# Designing a minibinder around a phenylalanine on a PEGA domain protein

A phenylalanine sits at the centre of this site, on a strand whose backbone is available for pairing with a partner. Loops flank it, one rich in arginine and another carrying a pair of alanines. The target is a PEGA domain-containing protein from Halomonas aquamarina, and the binder is a 75-residue miniprotein. All structures and outcomes described here come from computation, and none has been measured in an experiment.

Target sequence: MSMSTKHFLFYDADGRITAQFSAPSARYARRQGQRYALASGHESAATHYVDVATRQVRAKRTLDIDQHVEGMTITLDGIPAGVTVATNGQQAVTDGTPLVVTYDLPGTYEIRLSGHIEYLDRVEEVTVDDA

Starting binder: MTLKEFKDLMKDAQFKFPADDGSFSNFVLTAVEELKKDGETVFRLRLRNPNSGETKTADATFDPNDRLSLTLVDQ

Predicted complex (target, then binder):
Amino acid sequence: MSMSTKHFLFYDADGRITAQFSAPSARYARRQGQRYALASGHESAATHYVDVATRQVRAKRTLDIDQHVEGMTITLDGIPAGVTVATNGQQAVTDGTPLVVTYDLPGTYEIRLSGHIEYLDRVEEVTVDDA
Amino acid sequence: MTLKEFKDLMKDAQFKFPADDGSFSNFVLTAVEELKKDGETVFRLRLRNPNSGETKTADATFDPNDRLSLTLVDQ
């Protein structure tokens, strides 16, 4: 029987995954204070993070967004603080209050939500109309 | 541990780092250099993504019980 491969996910102080090291060797060990977690080998920084309090690998969650459009304005509720929002060439970081975007022209726009440790990236599509 | 022994240990190791989208990219070990830092033997690893050509540098150290530690070095 061959030795099983061991997978180690390295992470930063906030729990963002920064690397994976995998080896069949039994001699791998962790230095005092180095942040890593044992993993199954299917994880990525896009889909997982490490809960720093428990040192356990967790899957990112889907954002639960409540969308409301009125005229040329969309309101997105339920976005935690620390999400990067990009739309129509503009970018901001959320603060946990409802996100309000007003567009200059009718049309269909994308709103990209990214960069939160605990949540999957997401793209919202909105159509606004001056009527 | 000697440089030769370290290279033999690492030949089956796999290194992955996040791309911009957060997915892992495989990096292959292209070079190892033995260094001294603060009196401790350090093996400096040169890693390359064979698809993109991106490189990374990491330092490997062993504690008194031959336990491996890896630290990314700023590029």

That phenylalanine is the target's F21. In the starting model, the binder surrounds it with M10 from helix 1, A13 from the following loop, F15 from strand 1, and L68 and L70 from strand 6. The binder's Q14 and K16 make backbone hydrogen bonds with target S22 and Q20, pairing the two strands. Further along, binder F24 rests against target L9, I17, A19, Q20, E43 and S44.

Each candidate is made by editing the incumbent, the best design so far, and is compared with it. Edits always refer to binder positions.

## Strand 6 and the strand pairing

Introducing L72E into the binder lowers its predicted affinity for the target. The leucine, on strand 6, only grazes target T18, and the glutamate finds no lasting partner. The pose shifts: binder L70 leaves target F21, while binder R67 and L68 pick up target R31 and F10. A charge at the edge of a greasy patch may be enough to unsettle the packing nearby.

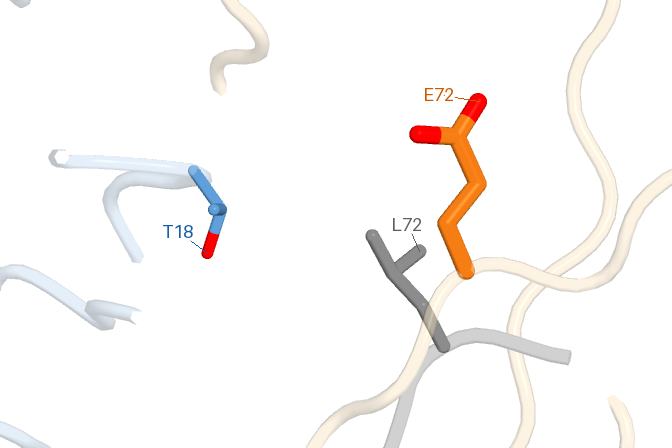
The L72E edit beside target T18, with the old side chain in gray, the new one in orange and target residues in blue. Dashes in these pictures mark polar contacts in a single prediction; a bond that most other predictions lack is treated as absent in the text.

Consider Q14H together with L70A, a pair that worsens modelled binding. On strand 1, histidine keeps the backbone hydrogen bond that glutamine makes with target S22. On strand 6, the leucine lies against target F10 and F21 and hydrogen-bonds to Q34 through its backbone, whereas alanine just brushes F10 and Q34. The lost hydrophobic contact is the likelier cause, though the two edits are not tested separately.

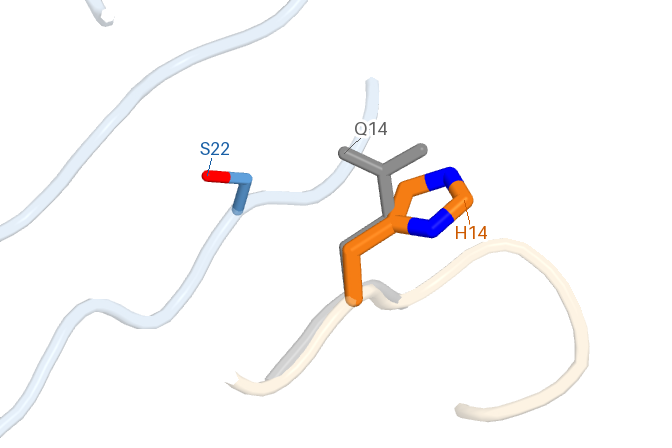
The Q14H edit next to target S22.

## Strands 1 and 2 and their surroundings

What the G22F variant does to predicted binding, relative to the incumbent, is reduce it sharply. The glycine, on strand 2, makes backbone hydrogen bonds with target A45 and A46. With phenylalanine there, the model cannot place the binder with confidence. Having no side chain lets glycine approach closely and adopt unusual backbone angles, and a ring could interfere with either.

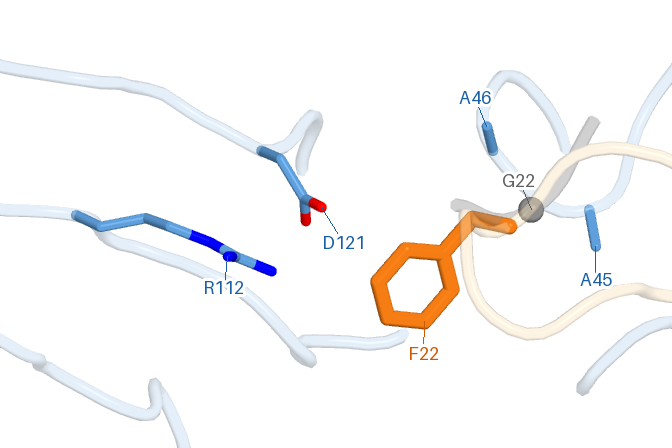
The G22F edit with target A45, A46, R112 and D121.

Were the binder to take on M10F and K16E, the predicted result would be a large loss of binding. In the incumbent, the methionine touches target F21, and the lysine both pairs with the backbone of target Q20 and lies against that residue. The candidate has no reliable pose. A rigid ring in the helix or a reversed charge on the strand could each be responsible.

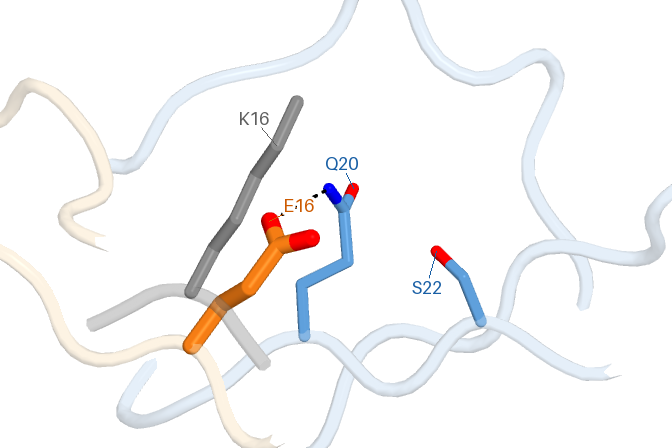
The K16E edit with target Q20 and S22.

Introducing F17L greatly lowers the computed affinity. The strand 1 phenylalanine covers target A19, and with leucine no convincing complex emerges. Alanine leaves room above the target's strand, which a broad, flat ring may fill better than a shorter, branched side chain. Being hydrophobic is apparently not enough at this position.

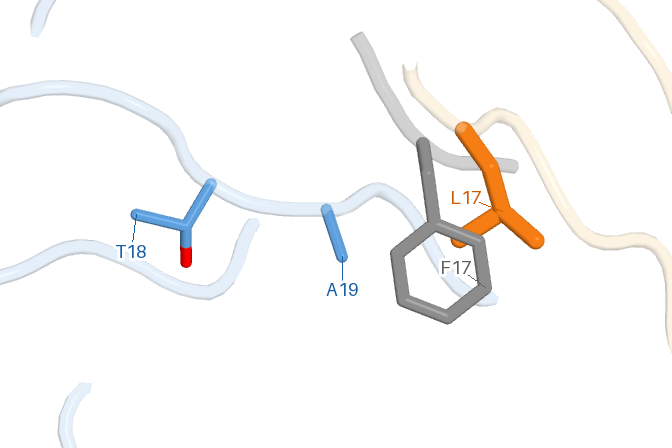
The F17L edit with target T18 and A19.

Consider P18L, which is predicted to weaken binding severely. The proline, also on strand 1, nestles against target T18 and A45. The leucine version yields no dependable pose, so its contacts cannot be read. One plausible explanation is that the space between the target's strand and its alanine loop is too tight for leucine.

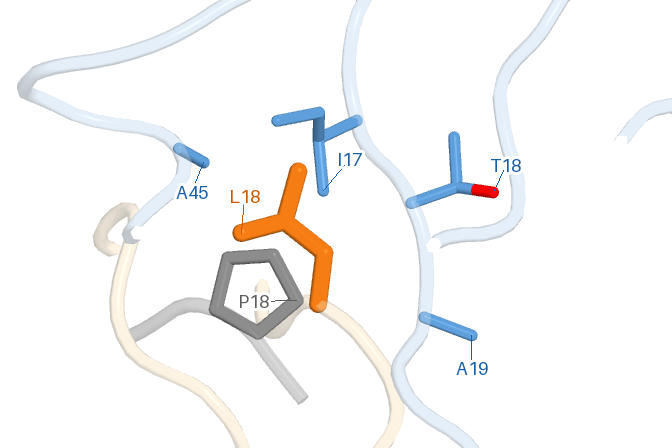
The P18L edit with target I17, T18, A19 and A45.

What the combination of F17M and L70F does to modelled binding is reduce it. Methionine still covers target A19. The new phenylalanine at 70 keeps target F10 and reaches A19, but gives up F21 and the hydrogen bond to Q34. Elsewhere, binder F24 gains target A45, while P18 loses it and G22 loses its backbone bonds to A45 and A46. The pair seems to loosen the hold on the alanine loop, though neither edit can be blamed alone.

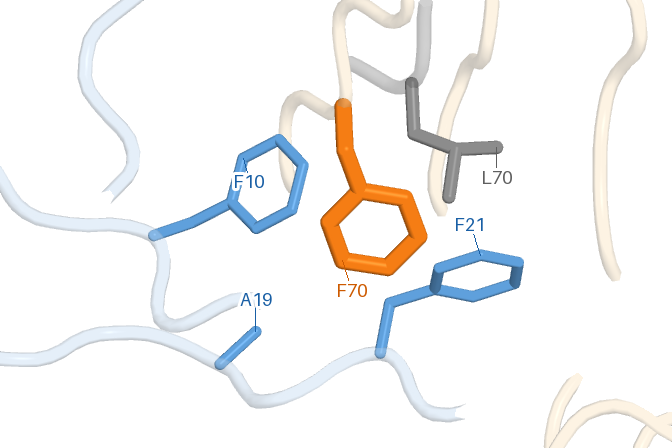
The L70F edit with target F10, A19 and F21.

## Helix 1 and the near end of strand 6

Were the binder to take on M10Y and E40L, predicted binding would fall steeply. Tyrosine replaces the helix methionine that touches target F21, and leucine replaces a strand 4 glutamate with no stable target contact. The model settles on no trustworthy arrangement. Both candidates with an aromatic residue at 10 fare badly, which hints at crowding, but each carries a second edit.

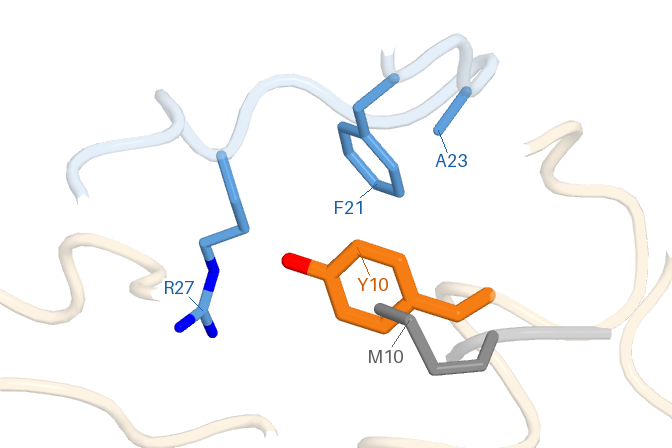
The M10Y edit with target F21, A23 and R27.

Introducing G22Y and R67F sharply lowers the expected affinity. The incumbent's glycine bonds to the backbone of target A45 and A46, and its strand 6 arginine leans on target A29. The candidate's placement is uncertain. Since a ring at 22 is already very costly alone, the tyrosine could account for the result, leaving the effect of R67F unknown.

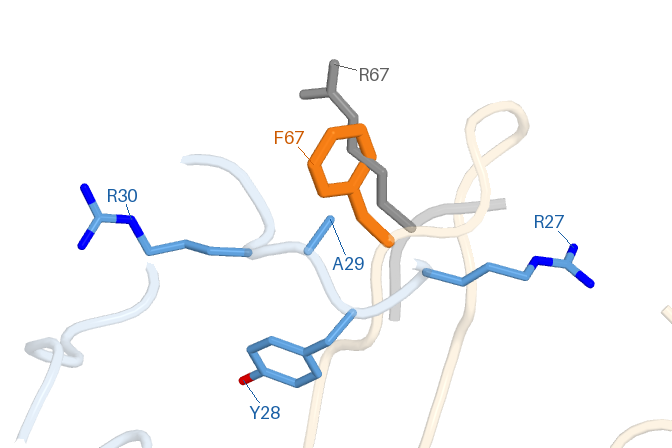
The R67F edit, with the variant laid onto the earlier design's pose, beside target R27, Y28, A29 and R30.

Consider K16E paired with L68M, which makes computed binding much worse. The edits replace the lysine alongside target Q20 and the strand 6 leucine that touches target F21 and Y28. Again no well-defined complex forms in the model. K16E now appears in two heavy losses, which casts suspicion on it without isolating it.

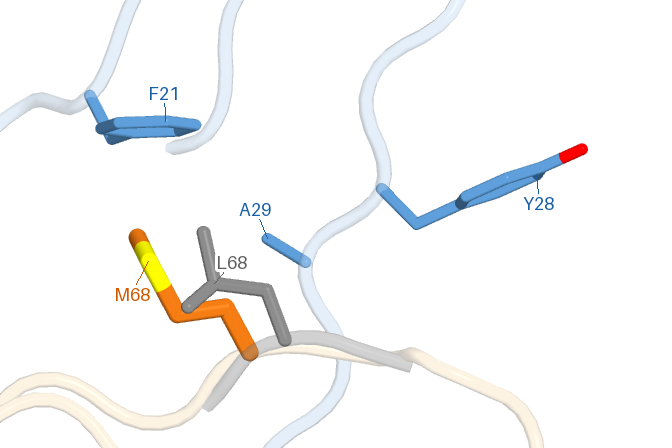
The L68M edit with target F21, Y28 and A29.

## The loop after helix 1

What the A13F variant does to predicted binding is improve it, and this candidate becomes the incumbent. Alanine touches target F21, whereas phenylalanine reaches target A23, P24 and Y28. Proline and tyrosine are both good partners for an aromatic ring, so covering this surface probably explains the gain.

The packing around target F21 also rearranges, with binder F17 joining it as M10 and L68 leave. Binder R67 comes close to the like-charged target R30, yet the design still ranks higher. The following candidates all carry F13.

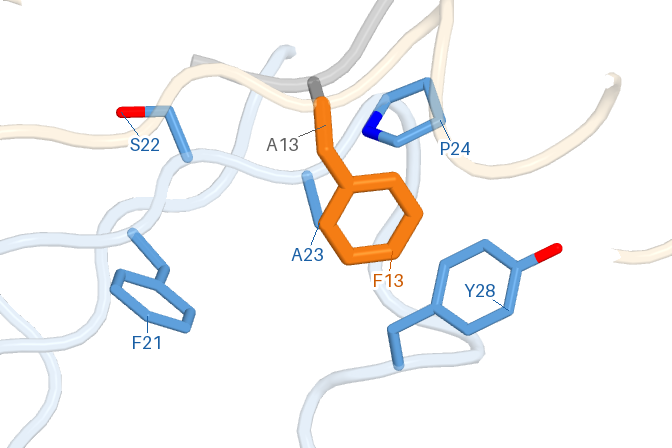
The A13F edit with target F21, S22, A23, P24 and Y28.

## The faces around target T18 and F21

Were the binder to take on P18A, the predicted result would be essentially no change in binding. Alanine keeps the contact with target T18 and loses A45. Unlike proline, it has a backbone NH to donate, and it forms a backbone hydrogen bond with T18. Binder R67 also moves away from target R30. Gains and losses seem to cancel, and the incumbent keeps its proline.

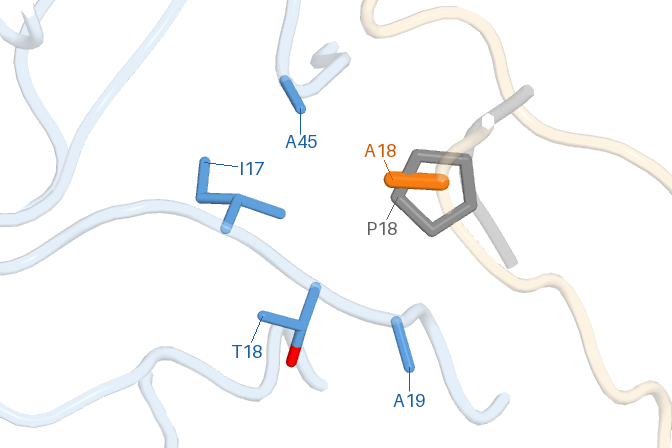
The P18A edit with target I17, T18, A19 and A45.

Introducing L70E lowers the modelled affinity by a wide margin. In the current incumbent, this leucine lies against target F21 and its backbone hydrogen-bonds to target Q32. Glutamate holds no persistent contact, and binder F17 loses F21 too. A carboxylate is costly to remove from water and gains little beside a phenyl ring, which probably disrupts the hydrophobic cluster.

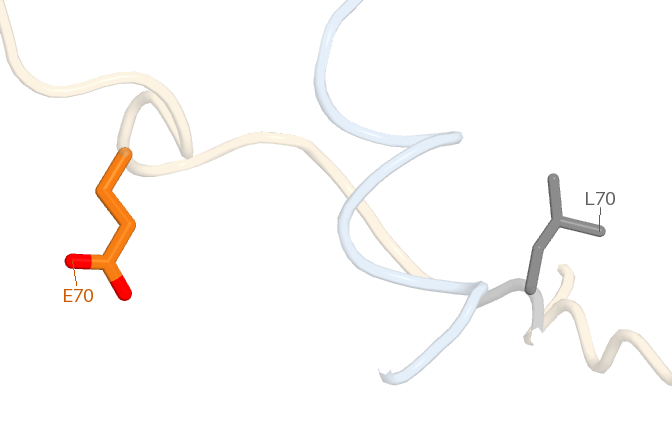
The L70E edit, with the old binder laid onto the new pose and no target residue near enough to be drawn.

Consider P18M, which worsens predicted binding. Methionine retains target A45 but lets go of T18. Binder F17 slips off target F21, while binder F13 gains F21 and L70 gains target F10. With proline and alanine about equal, and leucine and methionine both worse, position 18 appears to need a compact residue.

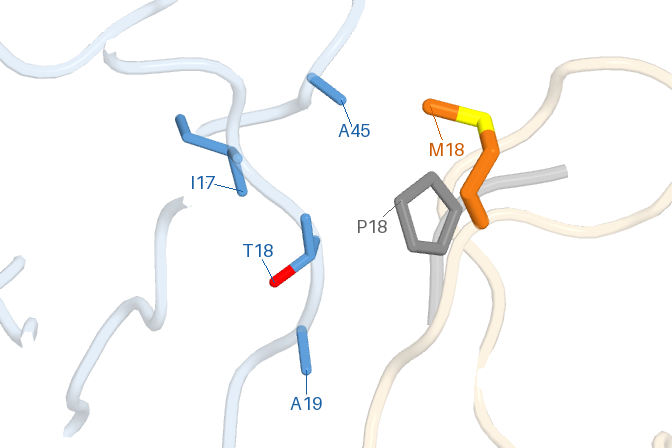
The P18M edit with target I17, T18, A19 and A45.

What the F15V variant does to computed binding is reduce it drastically. Valine still touches target F21, as the strand 1 phenylalanine does, but binder F17 no longer reaches it. Binder L68 moves onto F21 and trades its packing against target Y28 for a backbone hydrogen bond. These changes alone hardly explain so large a drop. The smaller side chain may leave the centre of the interface underfilled.

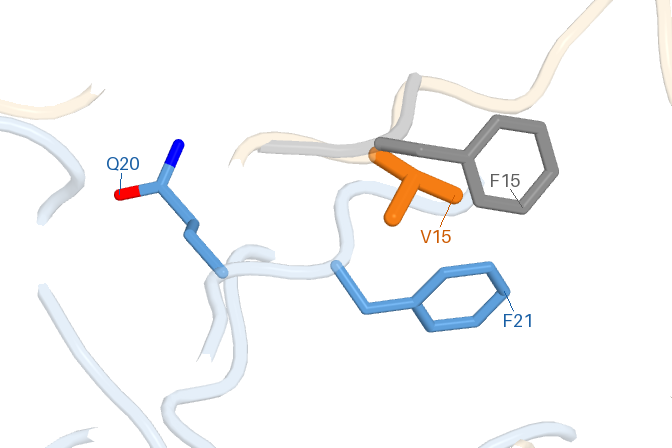
The F15V edit with target Q20 and F21.

## The alanine loop and strand 6

Were the binder to take on G22V, the model predicts a major loss of binding. In place of glycine's backbone bonds to target A45 and A46, there is no credible pose at all. Valine is much smaller than the rings tried here and still fares badly, suggesting that this position has little tolerance for a side chain.

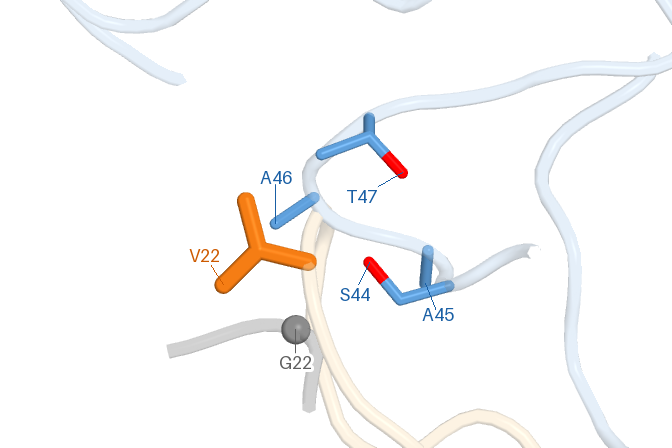
The G22V edit, with the variant laid onto the earlier design's pose, beside target S44, A45, A46 and T47.

Introducing L68M and L72P raises the predicted affinity, and both edits are carried forward. Methionine keeps the leucine's contact with target Y28, though not its backbone hydrogen bond to target Q32. At 72, where the incumbent's leucine touches only target F21, proline fits against F10, A19 and F21. Binder S69 also gains contact with target R30.

The compact, nonpolar proline seems to suit a patch where glutamate does poorly, but the credit belongs to the pair. The result also shows that methionine at 68 can be tolerated, adding to the suspicion of K16E in the earlier pairing.

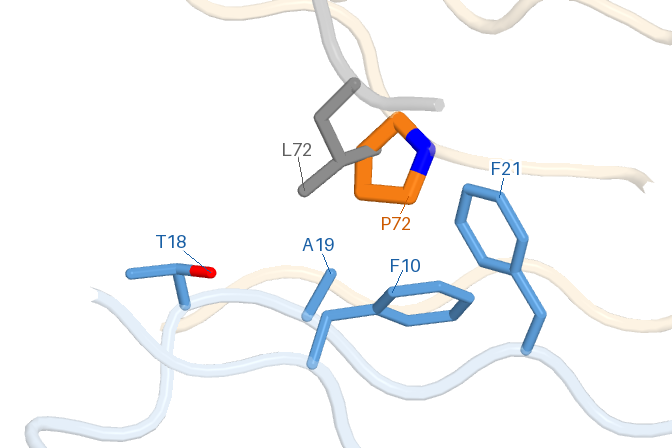
The L72P edit with target F10, T18, A19 and F21.

## The whole interface

The best design overall combines A13F, L68M and L72P. Its predicted binding is far better than that of the starting binder, and its interface is modelled with confidence.

Final binder: MTLKEFKDLMKDFQFKFPADDGSFSNFVLTAVEELKKDGETVFRLRLRNPNSGETKTADATFDPNDRMSLTPVDQ

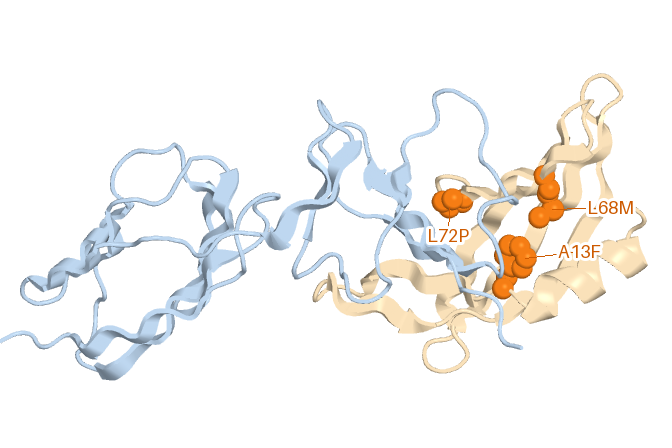
The final complex, with the target in pale blue, the binder in pale orange and side chains that differ from the start as orange spheres.

## What this target wants from a binder

The predictions favor a paired strand with hydrophobic packing around it. Binder positions 14 and 16 supply the backbone bonds to target S22 and Q20. Around target F21, the preferred residues are phenylalanine at 15 and 17 and leucine at 70, with A58 also touching it in the final model. An aromatic ring at 13 covers target A23, P24 and Y28. Proline at 72 and methionine at 68 are favored as a pair, meeting the F10, A19 and F21 patch and Y28 respectively.

Near the target's alanine loop, the predictions favor small residues: glycine at 22 and proline or alanine at 18. Binder F24 keeps its broad contact there, although no candidate tests it.

The models argue against smaller aliphatic residues at 15 and 17, bulk at 18 or 22, and glutamate at 70 or 72. Glutamate at 16, aromatic rings at 10, and alanine or phenylalanine at 70 also look risky, but that evidence comes only from paired edits.